Biochemist: What are the target and the starting antibody?

Structural biologist: The target is the energy transducer TonB from Prevotellaceae, possibly a single domain: MRTITTTSSQGKSLDEVEVISKDAIAPKFMGNQDFGAFLMWIGNHLEYPSGHENEDARVVVAFTISNEGTITDIQILQEPSNPQFGQQVVKLLKQCPRWAPGRLASGKPTDIRYTLPIRFSKTRK

The starting antibody Fv is: VH: EVQLVESGGGLVQPGGSLRLSCAASGYTVTVRGMHWVRQAPGKGLEWVGYNYAVFGLINYNEKFKGRFTISSDKSKNTAYLQMNSLRAEDTAVYYCSRKKGLEGLAYWGQGTLVTVSS VL: DIQMTQSPSSLSASVGDRVTITCRASQAYSNNVAWYQQKPGKAPKLLIYSASNLHTGVPSRFSGSGSGTDFTLTISSLQPEDFATYYCQENSNFPLTFGQGTKVEIK

Folding the sequences together gives this model.
């Protein structure tokens, strides 16, 4: 089974997201698309490291959707001993299209931080 | 080194069907999929679609709605473009191409000509 | 969908001239713009990706720039082998879309 599997979780940085998240508006991928569309975008463009296509790997990445709608502060939280898998994730996120930023209940744009587990699952067919 | 070779083009009548093949070497089609691009005589480039069947990630240009299907065969390392209900305006050179992540369509075959006429 | 509009549709220039081709995206969300060169009877060749990165093996007289909606391909000193049609493309949002092409003719 050749699978590049992505899963998501919304991680919040306590320093960057204040108390009003229940009324906040989430960032929108490419202006008007939900987080699922972003996950599909990852799956469509993420490359296996060359020569490692038969390996399973799990990468957990944290990143911020800034108040200007860009991805910043990318941090690999977990990765296999082979750093090429994490490197592929970082490379892709640096080329991510812009977002409509998250907004506080006041309407003010705000940074939102996410933690996202990404699986590279080998496929045999 | 990546090499892509299209085949299967030819003359077909309107309403007919044709399957194009794209044989790949130096790269595994089923891991990274394949794009198809066409060019009508004297016209510009037009993206046909992309199919990453392992994940069920299928993206077609809506212009071809339901008429074209992209698939692959791992054992032959070959991608296919199945074209049905062909029309005269489908006359074009058809290219397969590998898109390397976000670096664009970096590898192209030589193209195969499809002519749809009575 | 992101539409890419190229300008001009054609131009004539002399060997040694600086040539500039522009491409405008209908939306400002992506800088994943590629440029391609195509000679008659041949497949396109990738020149530039991500707006400004030179693809391996492409002569340094080619350069790309731009962000947001406005993107430019520049040939700093046109050579006889640069007679071709040039296409821009946005390649991160499906459907992938090409500009309509710019034919560069040598005077």
């Amino acid at each position: 089974m050749r699978t590049i599997t992505t899963t998501s979780s919304q991680g919040k940085s306590l320093d960057e997201v204040e108390v009003i998240s229940k009324d906040a508006i989430a960032p929108k991928f490419m202006g008007n698309q939900d987080f699922g569309a972003f996950l599909m975008w990852i799956g469509n463009h993420l490359e296996y490291p060359s020569g490692h296509e038969n390996e399973d790997a799990r990468v957990v990445v944290a990143f911020t959707i800034s108040n200007e709608g860009t991805i910043t502060d990318i941090q690999i939280l977990q990765e296999p001993s082979n750093p090429q898998f994490g490197q592929q994730v970082v490379k892709l996120l640096k080329q991510c299209p812009r977002w409509a930023p998250g907004r506080l209940a006041s309407g003010k744009p705000t940074d939102i931080r996410y933690t996202l587990p990404i699986r590279f699952s080998k496929t045999r067919k | 080194e990546v090499q892509l070779v299209e085949s299967g083009g030819g003359l077909v009548q309107p309403g007919g069907s044709l399957r194009l093949s794209c044989a790949a070497s130096g790269y595994t089609v089923t891991v990274r999929g394949m794009h198809w691009v066409r060019q009508a005589p004297g016209k510009g480039l037009e993206w046909v679609g992309y199919n990453y069947a392992v994940f069920g990630l299928i993206n077609y240009n809506e212009k071809f709605k339901g008429r074209f299907t992209i698939s692959s065969d791992k054992s032959k390392n070959t991608a296919y473009l199945q074209m049905n209900s062909l029309r005269a305006e489908d006359t074009a050179v058809y290219y397969c191409s590998r898109k390397k992540g976000l670096e664009g369509l970096a590898y192209w075959g030589q193209g195969t000509l499809v002519t749809v006429s009575s | 969908d992101i539409q890419m509009t190229q300008s001009p549709s054609s131009l004539s220039a002399s060997v040694g001239d600086r040539v500039t081709i522009t491409c405008r995206a209908s939306q400002a969300y992506s800088n994943n713009v590629a440029w391609y060169q195509q000679k008659p009877g041949k497949a396109p060749k990738l020149l530039i990706y991500s707006a400004s990165n030179l693809h391996t093996g492409v002569p340094s007289r080619f350069s790309g720039s731009g962000s947001g909606t406005d993107f430019t391909l520049t040939i700093s000193s046109l050579q006889p082998e640069d007679f071709a049609t040039y296409y821009c493309q946005e390649n991160s949002n499906f459907p992938l879309t090409f500009g309509q092409g710019t034919k560069v003719e040598i005077k």

Biochemist: Where do they meet?

Structural biologist: Mainly along the target's Met40 to Glu47 stretch and around its Gln95, with further contacts near its N-terminus. Numbering is sequential along each chain. Every structure and binding effect here is a model's prediction, presumably a sensible estimate but never a measurement.

Biochemist: What does heavy-chain valine 31 to proline do, in CDR-H1?

Structural biologist: It is a large predicted loss. Val31 rests against target Arg2, whereas the variant cannot be placed reliably. Proline's ring may constrain the loop unfavorably. The starting design remains the current lead.

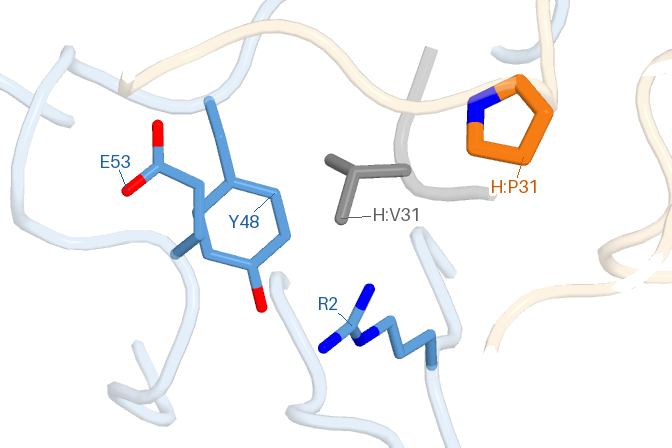
Heavy-chain valine 31 to proline is overlaid on the earlier pose near target Arg2, with the old side chain gray, the new orange and target residues blue. Dashes in these pictures mark polar contacts in a single prediction; the discussion ignores those that don't recur across predictions.

Biochemist: And heavy-chain phenylalanine 55 to tyrosine, in CDR-H2?

Structural biologist: That gives a far poorer predicted binder, so Phe55 stays. Its ring lies against target Arg2 and Ile4, but with tyrosine the model finds no convincing arrangement. Burying the added hydroxyl might be costly.

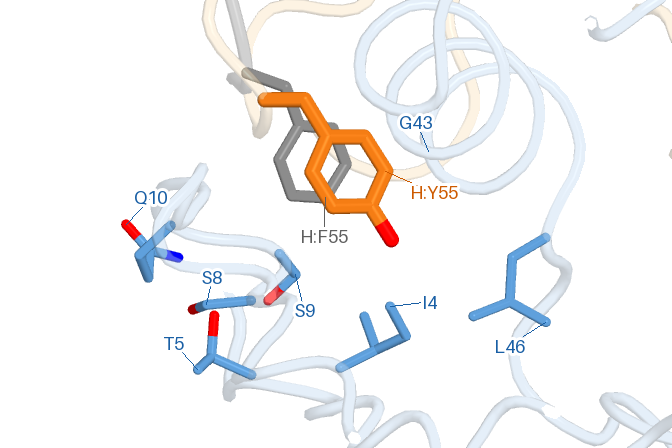
Heavy-chain phenylalanine 55 to tyrosine is shown near target Ile4, Gly43 and Leu46.

Biochemist: What about heavy-chain arginine 98 to lysine, in CDR-H3?

Structural biologist: It is expected to hurt badly and is dropped. Arg98 forms a salt bridge with target Glu47, and the variant's placement is uncertain. Lysine keeps the charge, so arginine's shape or hydrogen bonding may matter.

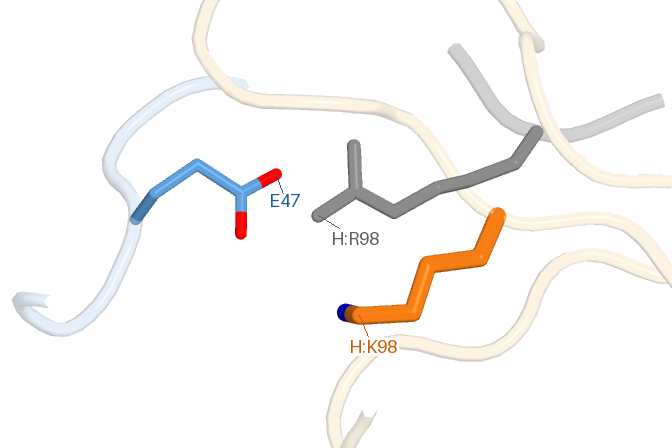
Heavy-chain arginine 98 to lysine is shown beside target Glu47.

Biochemist: Suppose we combine heavy-chain tyrosine 50 to aspartate with light-chain asparagine 32 to histidine?

Structural biologist: The pair is predicted to be beneficial and becomes the current lead. Position 50, in CDR-H2, only grazes target Asn44 either way. In CDR-L1, His32 preserves the hydrogen bond to the target's Gln95 backbone and adds packing against that residue, as a flat ring can. Heavy-chain Phe55 also reaches target Leu46. Neither replacement can be credited separately.

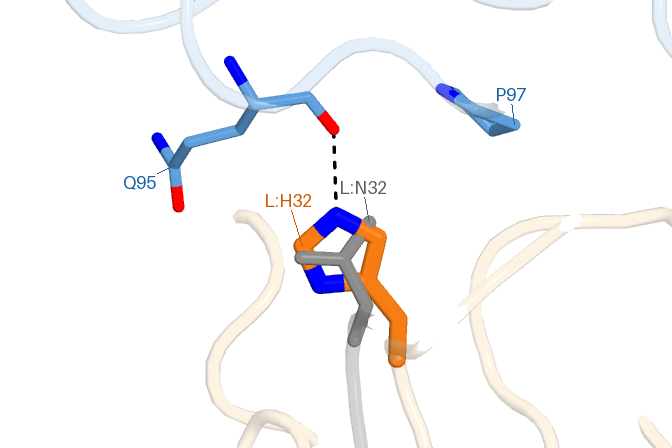
Light-chain asparagine 32 to histidine is shown with target Gln95 and Pro97.

Biochemist: How about heavy-chain asparagine 59 to glutamine with heavy-chain glycine 101 to leucine?

Structural biologist: This variant is much less likely to bind, by the model, and is discarded. Asn59 in CDR-H2 hydrogen-bonds to target Asn44, and the Gly101 backbone in CDR-H3 to target Glu47. No dependable complex emerges afterwards. Either larger side chain could crowd the interface.

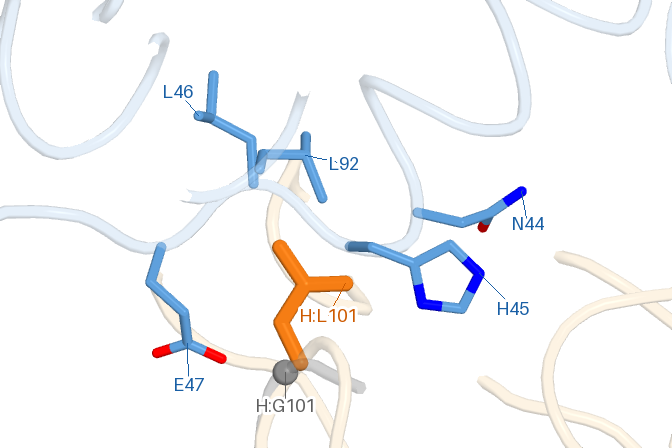
Heavy-chain glycine 101 to leucine is overlaid on the earlier pose near target His45 and Glu47.

Biochemist: What happens with heavy-chain valine 31 to tyrosine?

Structural biologist: It is a predicted gain and is carried forward. In the current lead, Val31 lies against target Tyr48 and Glu53. Tyrosine keeps that packing and adds a hydrogen bond to the Glu53 backbone, suggesting that a ring with a polar tip suits this spot. Heavy-chain Tyr52 gains packing on target Leu46. Heavy-chain Arg98 loses its salt bridge, which therefore seems dispensable here.

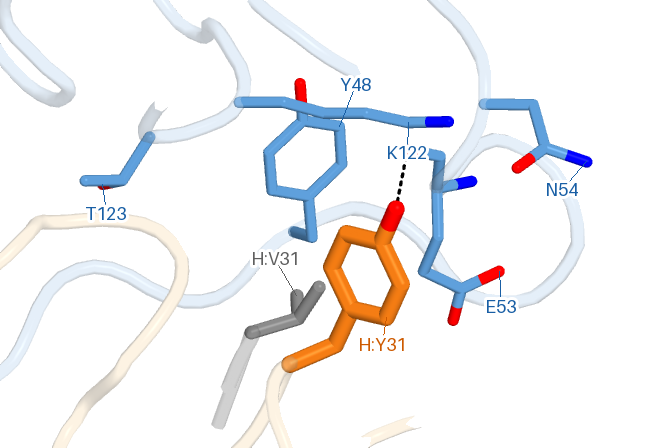
Heavy-chain valine 31 to tyrosine is shown with target Tyr48, Glu53 and Thr123.

Biochemist: And heavy-chain aspartate 50 to asparagine?

Structural biologist: We get a better predicted binder, now the current lead. Asp50 has no persistent target contact, while Asn50 hydrogen-bonds to target Asn44. The neutral amide can donate as well as accept, which probably makes it the better partner.

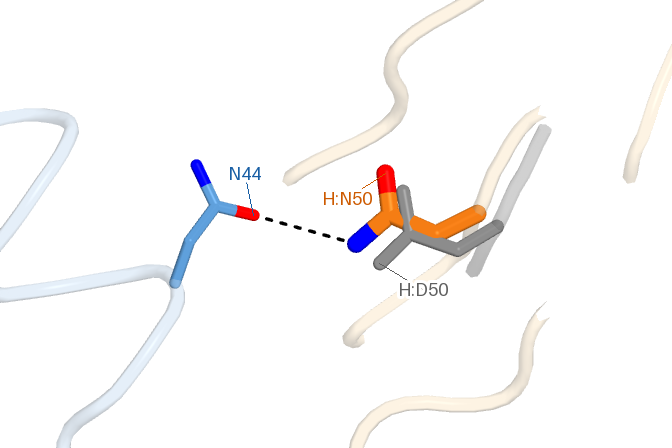
Heavy-chain aspartate 50 to asparagine is shown beside target Asn44.

Biochemist: What about heavy-chain glycine 33 to asparagine, heavy-chain leucine 57 to glutamine and light-chain phenylalanine 94 to leucine together?

Structural biologist: The combination is expected to help, and the current lead takes all three. In CDR-H1, Asn33 hydrogen-bonds to the target's Asn44 backbone, where glycine had no lasting contact. In CDR-H2, Gln57 gives up target Met40, stays against Gly43 and Asn44, and hydrogen-bonds to Asn44. In CDR-L3, Leu94 retains target Asn44 but leaves His45.

Elsewhere, heavy-chain Thr30 and Tyr31 gain hydrogen bonds to target Thr123, while heavy-chain Leu102 loses target Leu92. The polar network around Asn44 plausibly contributes, though no replacement is isolated.

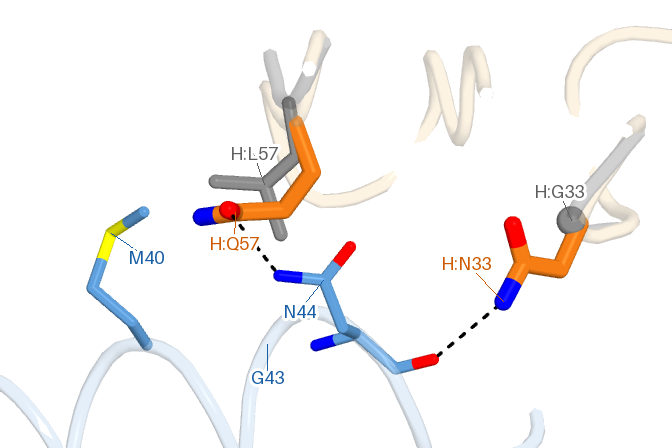
Heavy-chain leucine 57 to glutamine and glycine 33 to asparagine are shown with target Met40, Gly43 and Asn44.

Biochemist: How do heavy-chain threonine 30 to serine, heavy-chain tyrosine 52 to phenylalanine and light-chain leucine 94 to aspartate fare?

Structural biologist: Together they are predicted to be strongly deleterious, and none is kept. Ser30 loses threonine's packing and hydrogen bond with target Thr123. Phe52, in CDR-H2, still covers target Asn44 and Leu46 and adds His45, but lacks tyrosine's hydrogen bond to the Leu46 backbone. Asp94 hardly reaches target Asn44, where leucine packed. Heavy-chain Gln57 also loses its bond to Asn44. Any of these could contribute.

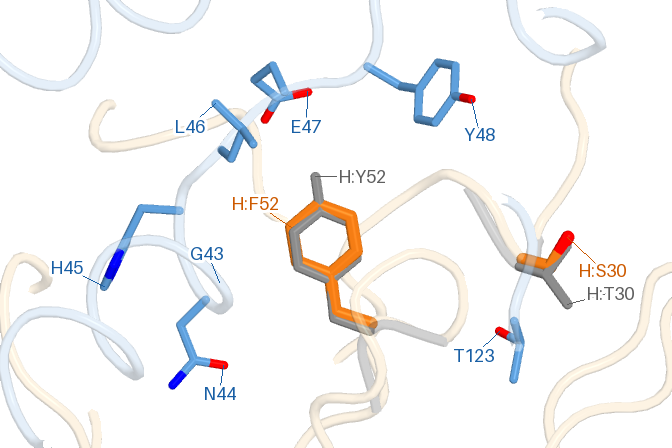
Heavy-chain tyrosine 52 to phenylalanine and threonine 30 to serine are shown with target Asn44, Leu46 and Thr123.

Biochemist: And heavy-chain tyrosine 52 to phenylalanine with heavy-chain alanine 53 to glutamine?

Structural biologist: The predicted loss is large, leaving the current lead unchanged. The antibody shifts, and Phe52 leaves target Leu46 to lie against Met40, Gly43 and Asn44. Gln53 meets target Tyr48, where alanine only brushed Thr123. Heavy-chain Arg98 regains its salt bridge, but heavy-chain Thr30 loses target Thr123. Both Phe52 variants implicate the missing hydroxyl, without isolating it.

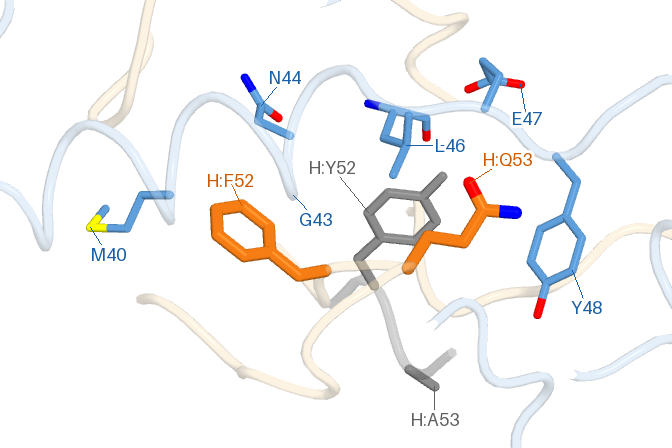
Heavy-chain tyrosine 52 to phenylalanine and alanine 53 to glutamine are shown near target Asn44, Leu46 and Tyr48, with the old binder overlaid on the new pose.

Biochemist: What of heavy-chain tyrosine 31 to tryptophan, heavy-chain leucine 102 to serine and light-chain asparagine 93 to arginine?

Structural biologist: That makes a much poorer predicted binder, and it is set aside. Tyr31 lies among target Tyr48, Glu53, Lys122 and Thr123. Leu102, in CDR-H3, nestles against target Trp41, His45 and Gln95. Asn93, in CDR-L3, touches target Met30 and hydrogen-bonds to Gln33. The variant has no trustworthy placement, so the cause is unresolved.

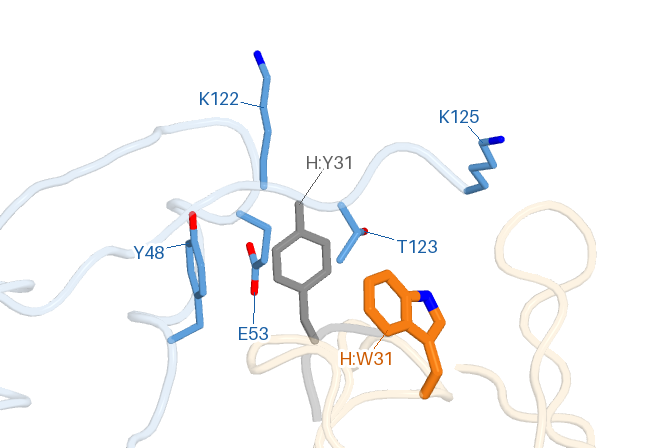
Heavy-chain tyrosine 31 to tryptophan is overlaid on the earlier pose near target Tyr48, Glu53 and Thr123.

Biochemist: What about heavy-chain phenylalanine 55 to lysine with heavy-chain lysine 99 to proline?

Structural biologist: They are expected to hurt severely and are not retained. Phe55 now sits against target Gly43, Leu46, Tyr48 and Phe120, a largely hydrophobic patch, of which lysine keeps only Gly43. In CDR-H3, Pro99 forfeits lysine's hydrogen bond to target His45 and merely skims Glu47. Either loss could matter.

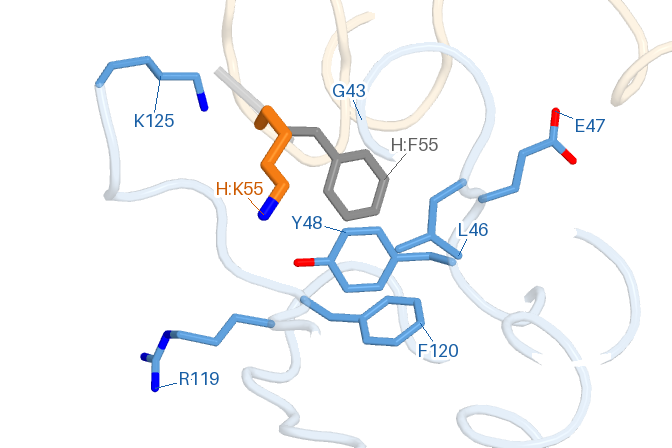
Heavy-chain phenylalanine 55 to lysine is shown with target Gly43, Leu46, Tyr48 and Phe120.

Biochemist: And heavy-chain valine 54 to methionine, in CDR-H2?

Structural biologist: It is predicted to be deleterious, so Val54 stays. Valine packs against target Tyr48 and Thr123, while methionine trades Thr123 for Glu53. Heavy-chain Thr30 also loses Thr123, and heavy-chain Tyr31 loses Tyr48, suggesting that the longer side chain displaces its neighbors.

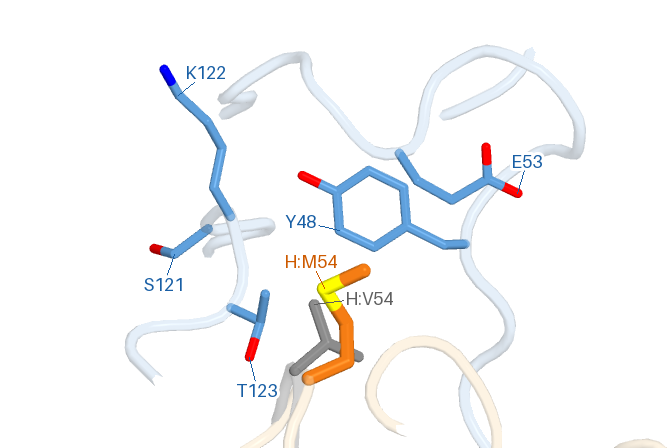
Heavy-chain valine 54 to methionine is shown with target Tyr48, Glu53 and Thr123.

Biochemist: What does heavy-chain tyrosine 31 to tryptophan do alone?

Structural biologist: By the model, it is far less likely to bind, and the current lead stands. Tryptophan only grazes target Glu53, Asn54 and Thr123, losing tyrosine's packing and its hydrogen bonds to the Glu53 and Thr123 backbones. Heavy-chain Arg32 loses its salt bridge to target Glu47, despite new contacts nearby. The indole is probably too bulky.

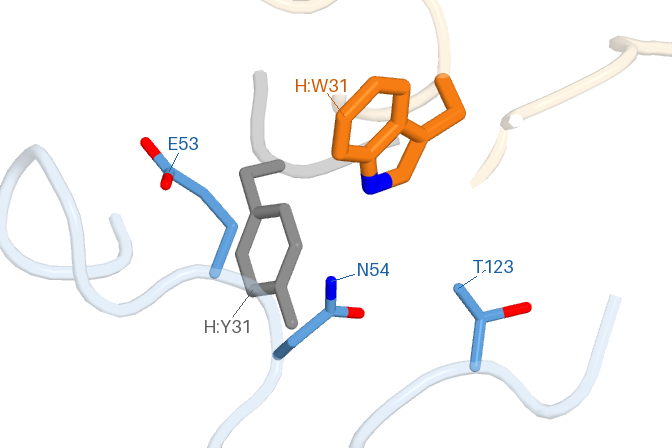
Heavy-chain tyrosine 31 to tryptophan is shown near target Glu53, Asn54 and Thr123, with the old binder overlaid on the new pose.

Biochemist: And heavy-chain tyrosine 31 to asparagine?

Structural biologist: That is a predicted loss, so Tyr31 remains. Asparagine keeps only the packing on target Glu53, and heavy-chain Val54 loses target Thr123. It seems too short to span the site.

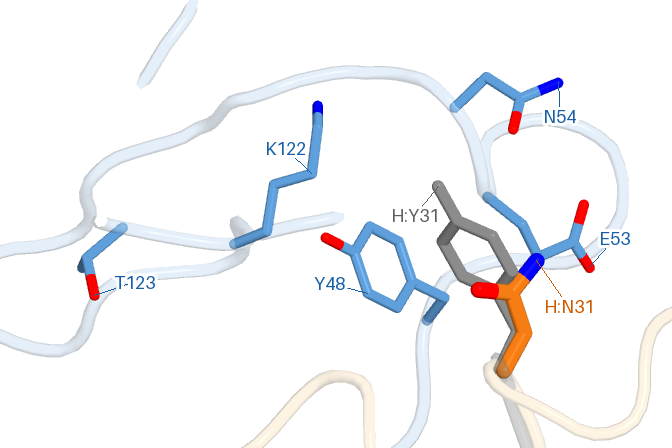
Heavy-chain tyrosine 31 to asparagine is shown with target Tyr48, Glu53 and Thr123.

Biochemist: Which design is best overall?

Structural biologist: The current lead, with heavy-chain Tyr31, Asn33, Asn50 and Gln57 and light-chain His32 and Leu94. It is a far better predicted binder than the start, with a confidently modelled interface: VH: EVQLVESGGGLVQPGGSLRLSCAASGYTVTYRNMHWVRQAPGKGLEWVGNNYAVFGQINYNEKFKGRFTISSDKSKNTAYLQMNSLRAEDTAVYYCSRKKGLEGLAYWGQGTLVTVSS VL: DIQMTQSPSSLSASVGDRVTITCRASQAYSNHVAWYQQKPGKAPKLLIYSASNLHTGVPSRFSGSGSGTDFTLTISSLQPEDFATYYCQENSNLPLTFGQGTKVEIK

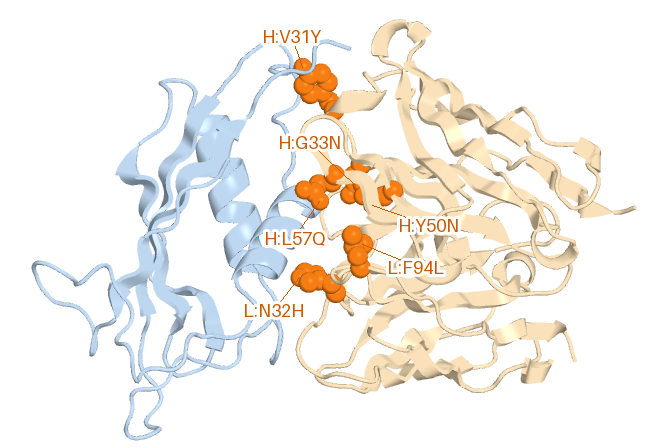
The final complex shows the target in pale blue, the binder in pale orange and the side chains differing from the start as orange spheres.

Biochemist: So what does this target want?

Structural biologist: The predictions favor neutral amides around target Asn44, supplied by heavy-chain positions 33, 50, 57 and 59. They favor heavy-chain Tyr31 bridging target Glu53 and Thr123, with Thr30 and a compact Val54 alongside. Heavy-chain Tyr52 bonds to the target's Leu46 backbone, Phe55 covers the neighboring hydrophobic patch, Arg32 pairs with target Glu47 and Glu53, and Leu102 fits against target Trp41. Light-chain Tyr29 and His32 hold the target's Arg98 and Gln95.

In the heavy chain, the predictions argue against proline, tryptophan or asparagine at 31, methionine at 54, tyrosine at 55 and lysine at 98. Removing the Tyr52 hydroxyl, enlarging Gly101 or putting a charge at 55 also looks risky, though that evidence comes only from combined replacements.